Design review of a nanobody against a DUF4258 domain-containing protein

The target is a DUF4258 domain-containing protein from Neisseria polysaccharea.

Target sequence: MYHNDTLQGGEMTKQEIIRQIRQAAASGKILYTQHAIERMQQREISRLMVVQCLLAGTSTRPAFHNTAHQTYECRISHYAAGTNYDVVAAISPQRPDAIIVTVINTDDRD

Starting nanobody, numbered sequentially along the chain: QVQLVESGGGLVQPGGSLRLSCAASGFTLKNSSVAWFRQAPGKEREGVSWLSGNGESTTYVDSVKDRFTISRHNANNTVYLQMNMLKPEDTAIYYCAAAGGDDYMEFFGALDYWGQGTQVTVSS

This is the structural model for those sequences.
Amino acid sequence: MYHNDTLQGGEMTKQEIIRQIRQAAASGKILYTQHAIERMQQREISRLMVVQCLLAGTSTRPAFHNTAHQTYECRISHYAAGTNYDVVAAISPQRPDAIIVTVINTDDRD
Amino acid sequence: QVQLVESGGGLVQPGGSLRLSCAASGFTLKNSSVAWFRQAPGKEREGVSWLSGNGESTTYVDSVKDRFTISRHNANNTVYLQMNMLKPEDTAIYYCAAAGGDDYMEFFGALDYWGQGTQVTVSS
């Protein structure tokens, strides 16, 4: 669990982070960093695959509070189109969008 | 098999210094992005310092800026964190982590390899 003592409330739990990521994906509020676009092209992971992962994927890795960017990060795993892959997404409690940071082809990590 | 092993933690008085080491085996740290994290009692793991894959960029969380220095020694496949002017608030388990490729380190979710951690205790 994350702890970030602020004047505006407590820290987000992993469950809350994932719920907000899924809400952003369901409402189409997904932004892509240039790094993520480059990795998606290089690793042949489409925008549709990213959306599918955010909506239906699973996360077994810890979530992180990135204080430098004032965001919470979660790495979510999915299988689609013959590929095992992870999506790293970041959210802020004060914003509705999810930012795709990178994608990882986990077939290549075996 | 890839392993990252931290060492150099211990008990130190406020104002003291420690140097943490992160030795890699089964994986070459040259050109890899590396980061140090810490987890204080009752808190979640947070980033402390980052070193880019080409070694040209370093970043530090504000609370350790000008006190901590990250460096890489390719000859012994080791990354160091020099910690000076230590404060009780620096008490934590310190972890090193590395990306499995040329991924961007400012986002912690991209890190594939993690060490087991080394305890740093700064007693007042």

All structures and binding effects described here are computed predictions, not measurements.

Step 1 makes G100Q+L111E in the binder's CDR3. G100 only grazes the target's R109, and L111 lies just within reach of the target's R61 and R75. Predicted binding is weaker than for the starting design, which remains the running best. The variant has no reliable placement on the target, so its contacts cannot explain the loss.

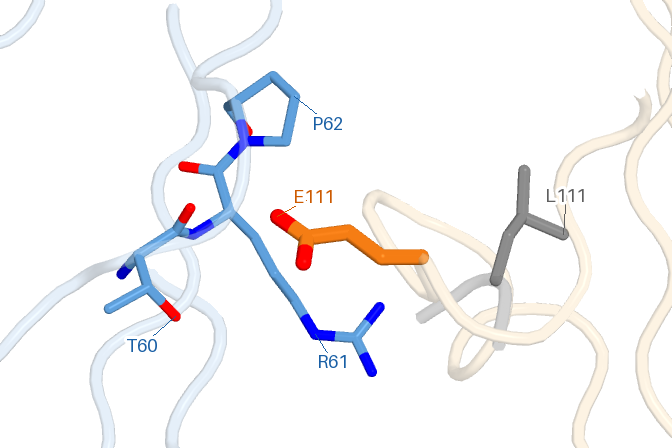
L111E is overlaid on the earlier pose near target T60, R61 and P62, with the old side chain gray, the new one orange and target residues blue. Dashes in these pictures mark polar contacts in a single prediction; the text counts only contacts that most of the models share.

Step 2 tries D102E+D103G. The binder's D102 makes a backbone hydrogen bond to target R39, while D103 forms salt bridges with the target's helical arginines R39 and R43. The predicted effect is negative, and the pair is dropped. The pose is uncertain, but glycine cannot pair with arginine, so losing the acid at 103 is a plausible cause.

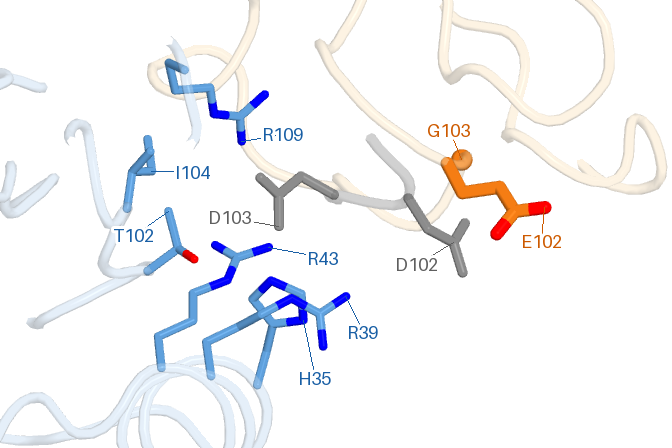
D102E+D103G is superimposed on the earlier pose beside target H35, R39 and R43.

In step 3, F107H+F108R replaces neighboring CDR3 phenylalanines. F107 rests against target H69, E73 and V101; F108 lies against target F64 and N66, and its backbone bonds to E73. Predicted affinity decreases, leaving the running best unchanged. No dependable pose emerges. Polar and charged side chains may be poor substitutes where nonpolar rings cover the target's surface.

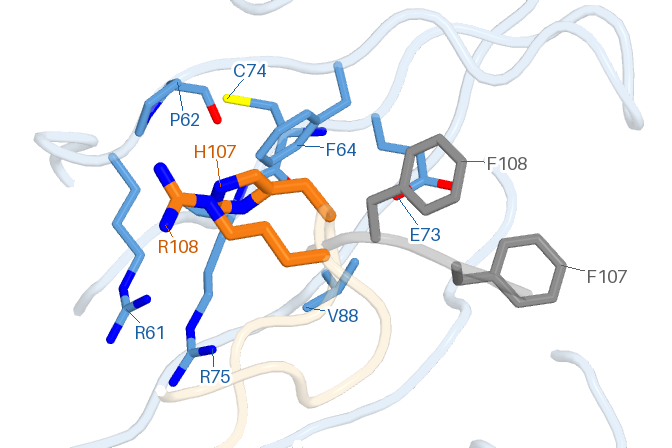
F107H+F108R is overlaid on the earlier pose, with target F64, E73, R75 and V88.

Step 4 is D103W+A110I, altering the aspartate that pairs with target R39 and R43 and an alanine in faint contact with target R75, V88, T102 and I104. The pair is predicted to destabilize the complex and is set aside. Again the binder cannot be placed with confidence. Removal of the acid may be responsible, although the bulk added at either position could also matter.

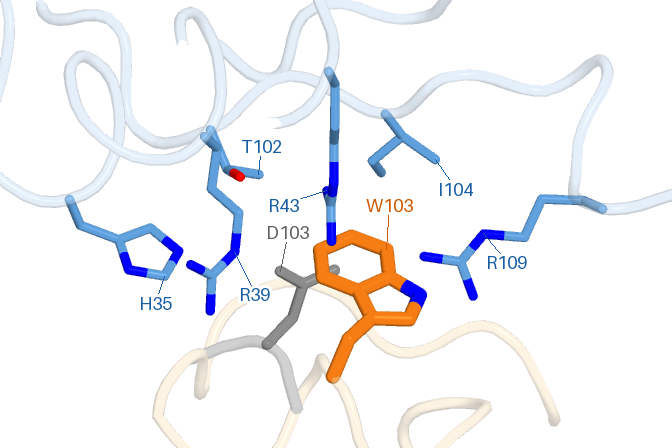
D103W is laid onto the earlier pose near target H35, R39, R43 and T102.

Step 5 introduces Y104V+F107Y. The binder's Y104 leans on target H35, and F107 sits against target H69, E73 and V101. Predicted binding is stronger, and this becomes the running best. V104 keeps the H35 contact and also reaches target V101, while Y107 retains the phenylalanine's partners. A compact nonpolar side chain may fit better at 104, but the edits are not tested separately.

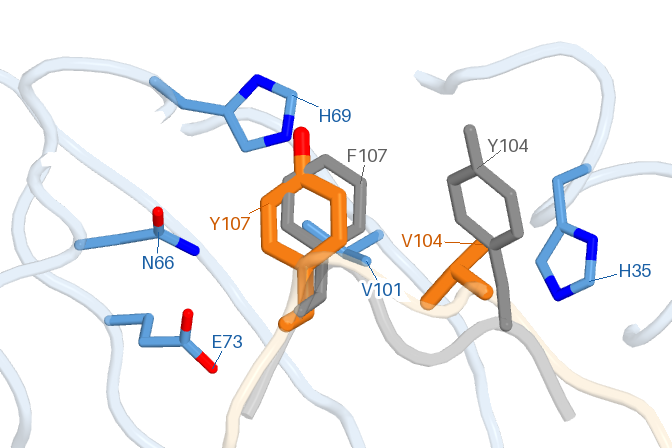
Y104V+F107Y is shown with target H35, N66, H69, E73 and V101.

Step 6 applies Y107I+F108Y. Y107 covers target H69, E73 and V101, and F108 now touches target F64, N66 and E73. Predicted affinity decreases, so neither edit is kept. I107 reaches only V101, and Y108 keeps the backbone bond to E73 but no longer presses against that residue. A branched side chain at 107 probably covers less of this surface than a ring, though the added hydroxyl at 108 may contribute.

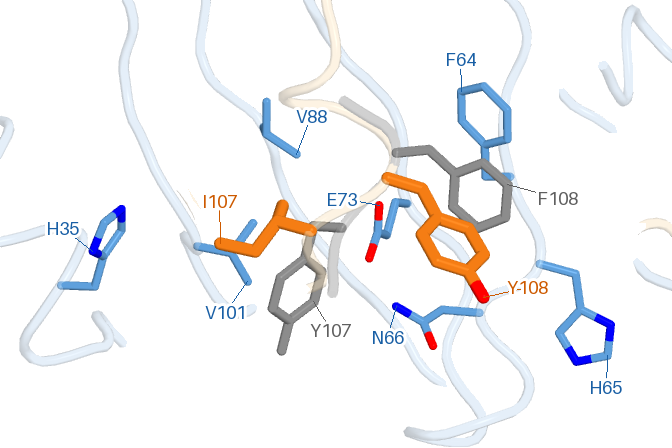
Y107I+F108Y appears among target F64, N66, E73 and V101.

Step 7 tests F108L+G109A. F108 contacts target F64, N66 and E73, while G109 makes backbone hydrogen bonds to the target's strand residues E73 and R75. Predicted binding is essentially unchanged, and the running best stays. L108 still meets F64 and N66 but loses the packing against E73. A109 gains contact with F64 and E73 while giving up the bond to R75. These shifts may offset each other, and a ring does not appear essential at 108.

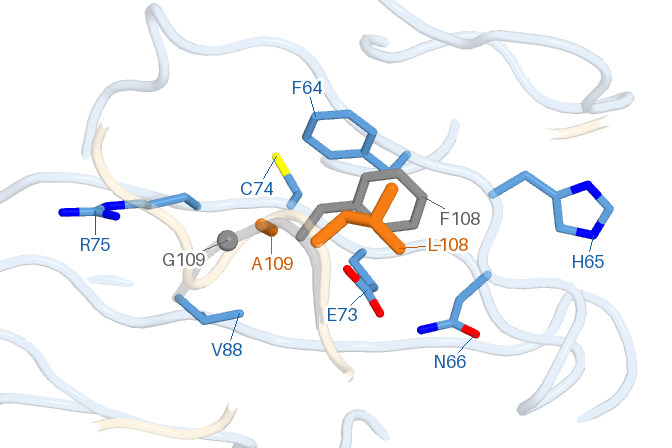
F108L+G109A is drawn with target F64, N66, E73, R75 and V88.

Step 8 combines N31R+D103E+M105A+G109A. Neither N31 in CDR1 nor M105 in CDR3 has a lasting target contact. D103 pairs with target R39 and R43 and hydrogen-bonds to H35 and T102, and G109 holds its backbone bonds to target E73 and R75. The predicted effect is positive, and all four edits are carried forward. E103 keeps the hydrogen bonds and the R39 bridge, though not the one to R43. A109 preserves both backbone bonds and adds contact with target V88, while R31 and A105 stay clear of the target. The alanine may fill a small gap, but no single edit can be credited.

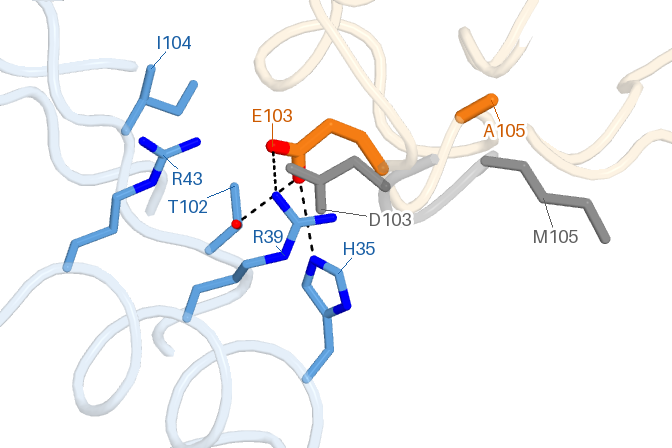
D103E and M105A are shown near target H35, R39, R43 and T102.

Step 9 makes G101R+A109Q. The binder's G101 has no persistent partner, and A109 touches target V88 while bonding to E73 and R75. The edits are predicted to destabilize the complex and are discarded. R101 makes a backbone bond to target R43. Q109 keeps the alanine's contacts, bonds to the backbone of target P62 and presses against E73, C74 and R75. Elsewhere, binder D102 gains a bond to target Q42, but D112 loses its bond to target R61 and framework W114 leaves target F64. The larger glutamine may displace its neighbors, and a positive charge near R43 may also be unfavorable.

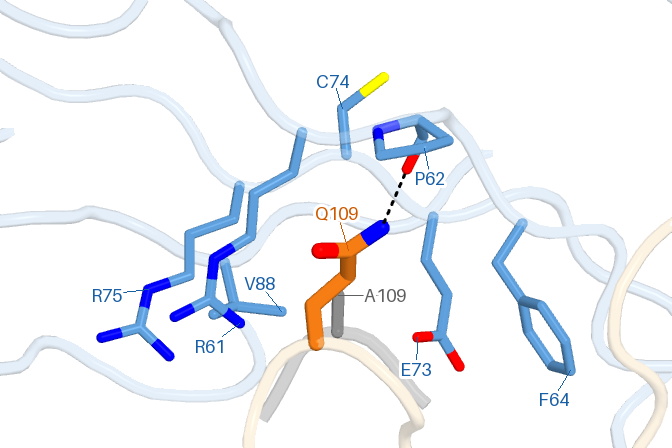
A109Q is shown among target P62, E73, C74, R75 and V88.

Step 10 tries V104T+Y107R, where the valine touches target H35 and the tyrosine lies against target H69, E73 and V101. Predicted binding is much weaker, and the running best stands. T104 hydrogen-bonds to H35, and R107 keeps the tyrosine's partners while adding a salt bridge to E73. The binder's framework E44 loses its hold on target H65. The new polar contacts may not repay the cost of taking these groups out of water.

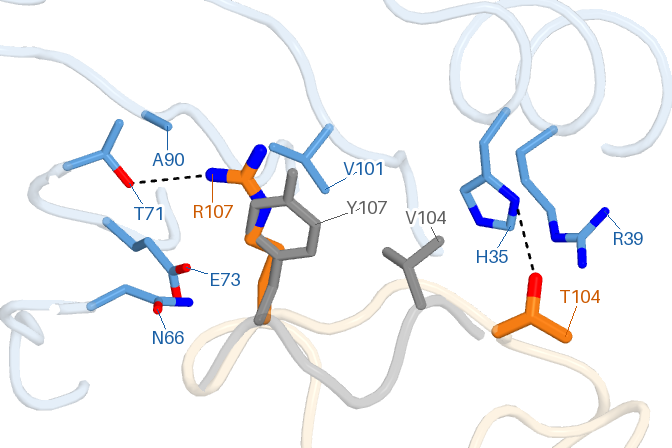
V104T+Y107R is drawn with target H35, N66, E73 and V101.

In step 11, F108W+A109I enlarges the residue against target F64, N66 and E73 and the one beside target V88. Predicted affinity decreases sharply, and the pair is rejected. The variant has no trustworthy pose. Both original residues bond to the target through their backbones, so crowding at this close approach is a reasonable guess.

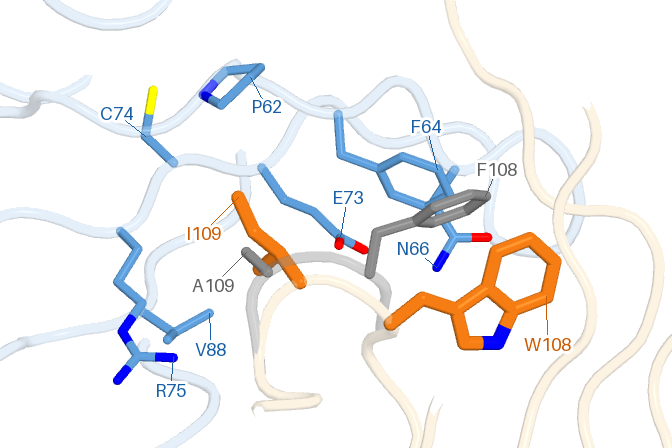
F108W+A109I appears with target F64, N66, E73, R75 and V88.

Step 12 is G101N+A109E. G101 lacks a regular partner, while A109 sits against target V88 with backbone bonds to E73 and R75. The predicted effect is negative, so the running best is retained. The binder adopts a different pose, in which N101 only brushes target H35. E109 still touches V88 and forms a salt bridge with R75, but loses the backbone bond to it. As with glutamine and isoleucine, position 109 may lack room for the side chain in the earlier pose.

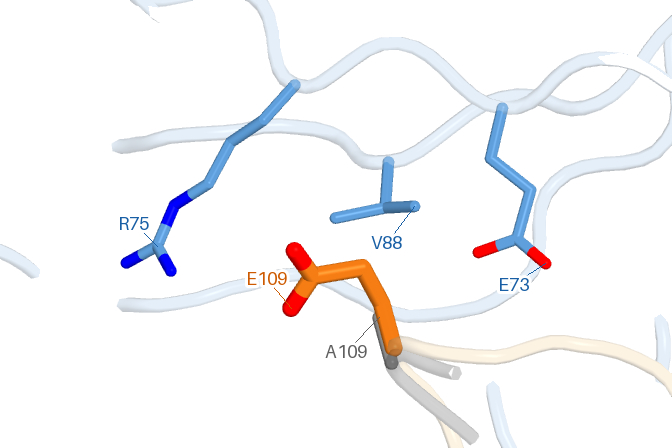
A109E is shown by target E73, R75 and V88, with the old binder overlaid on the new pose.

Step 13 applies G100K+G101D to CDR3 glycines that, in the running best, have no sustained contact with the target. The pair is predicted to stabilize the complex and is carried forward. K100 hydrogen-bonds to the backbone of target D108, and D101 forms a salt bridge with target R43. An acid at 101 plausibly complements this basic helix better than arginine or asparagine, though the lysine may share in the gain.

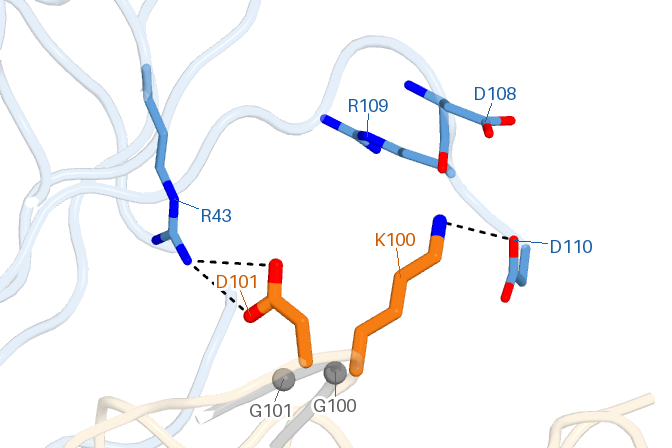
G100K+G101D is shown near target R43, D108, R109 and D110.

Step 14 tests E103K+Y107F. In the running best, E103 pairs with target R43 and hydrogen-bonds to H35 and T102, while Y107 contacts target H69, E73 and V101. Predicted binding is far weaker, and both edits are dropped. F107 keeps the tyrosine's partners, but K103 retains only a glancing contact with H35. The binder's A109 also shifts from target R75 and V88 toward F64, E73 and C74. Reversing the charge beside the target's arginines is the likelier cause.

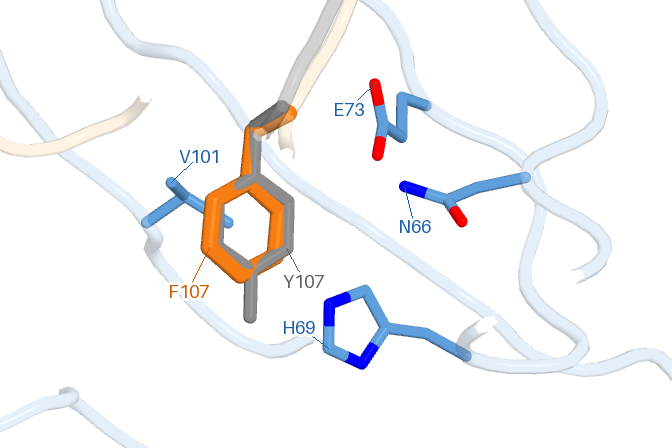
Y107F is drawn with target N66, H69, E73 and V101.

Step 15 combines D102Q+V104P+Y107R+L111F. D102 now has both a backbone bond and a salt bridge to target R39. V104 touches target H35, Y107 covers target H69, E73 and V101, and L111 skims target R61 and R75. The predicted effect is strongly negative, and the running best is unchanged. Q102 loses R39, P104 hardly reaches H35, and F111 remains peripheral. R107 again bridges to E73 and also bonds to H69. Binder D101 picks up target R39, but E103 loses its bridge to R43, and binder E44 loses its bond to target H65 and nears the like-charged E11. Disruption of the acidic stretch probably contributes, although the edits cannot be separated.

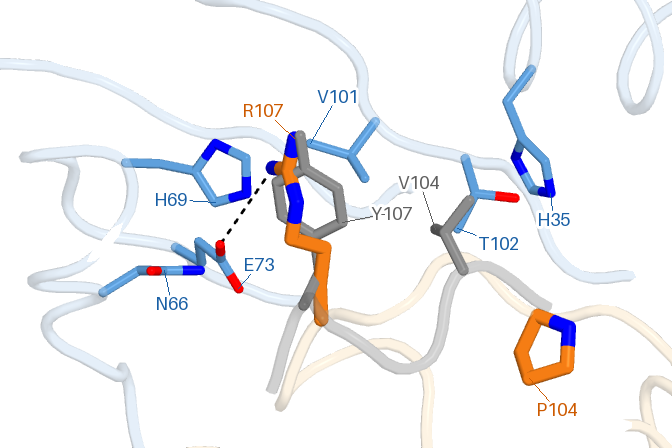
V104P and Y107R are shown with target H35, H69, E73 and V101.

Step 16 makes Y107F+F108L, at the tyrosine against target H69, E73 and V101 and the phenylalanine against target F64, N66 and E73. Predicted affinity stays about the same, and the edits are not adopted. F107 keeps its partners. L108 retains F64, N66 and the backbone bond to E73, while binder A109 trades contact with V88 for E73. The tyrosine hydroxyl thus seems to matter little, which suggests that V104 supplied the gain in step 5 and K103 the loss in step 14.

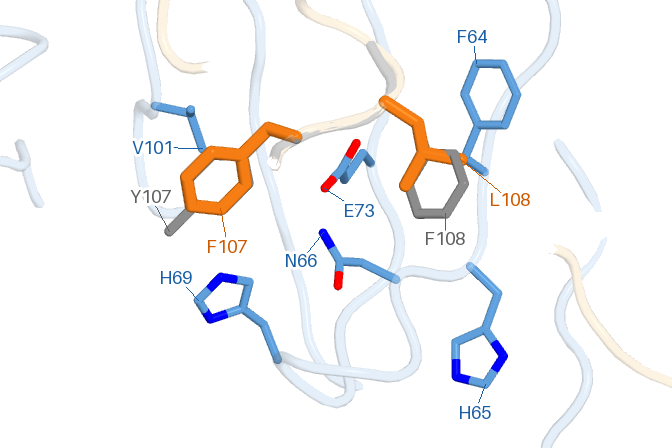
Y107F+F108L appears among target F64, N66, H69, E73 and V101.

The overall best is the design from step 13, carrying N31R+G100K+G101D+D103E+Y104V+M105A+F107Y+G109A. Its predicted binding is much stronger than that of the starting nanobody, and its interface is modelled with confidence.

Final sequence: QVQLVESGGGLVQPGGSLRLSCAASGFTLKRSSVAWFRQAPGKEREGVSWLSGNGESTTYVDSVKDRFTISRHNANNTVYLQMNMLKPEDTAIYYCAAAKDDEVAEYFAALDYWGQGTQVTVSS

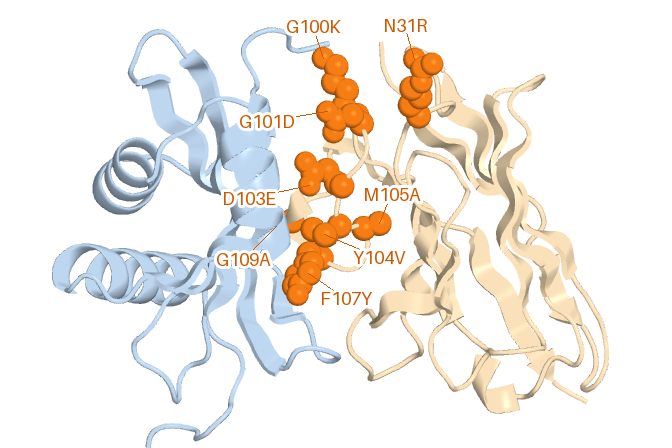
The whole final complex shows the target in pale blue, the binder in pale orange and the side chains that differ from the start as orange spheres.

Against this target, the predictions favor a CDR3 that offers acids to the helical face and close-fitting, uncharged side chains to the strands. Binder D101, D102 and E103 pair with target R39 and R43, and E103 also bonds to H35 and T102. Every variant without an acid at 103 has weaker predicted binding. Next to these, valine at 104 suits target H35, and lysine at 100 reaches the backbone of target D108.

On the strands, the predictions favor tyrosine or phenylalanine at binder 107, over target H69, E73 and V101, and phenylalanine or leucine at 108, against target F64 and N66. Position 109 does best with alanine or glycine, leaving the backbone free to bond to target E73 and R75. Supporting contacts worth preserving are binder E106 with target N66 and H69, D112 with R61 and R75, and framework E44 and W114 with H65 and F64, respectively.

The changes to avoid, all judged from combined edits, are positive charge at 101 or 103, loss of the ring at 107, arginine or tryptophan at 108, and larger side chains at 109. A new salt bridge is not enough in itself: the variants that add one from 107 to target E73, or from 109 to target R75, are all predicted to bind more weakly.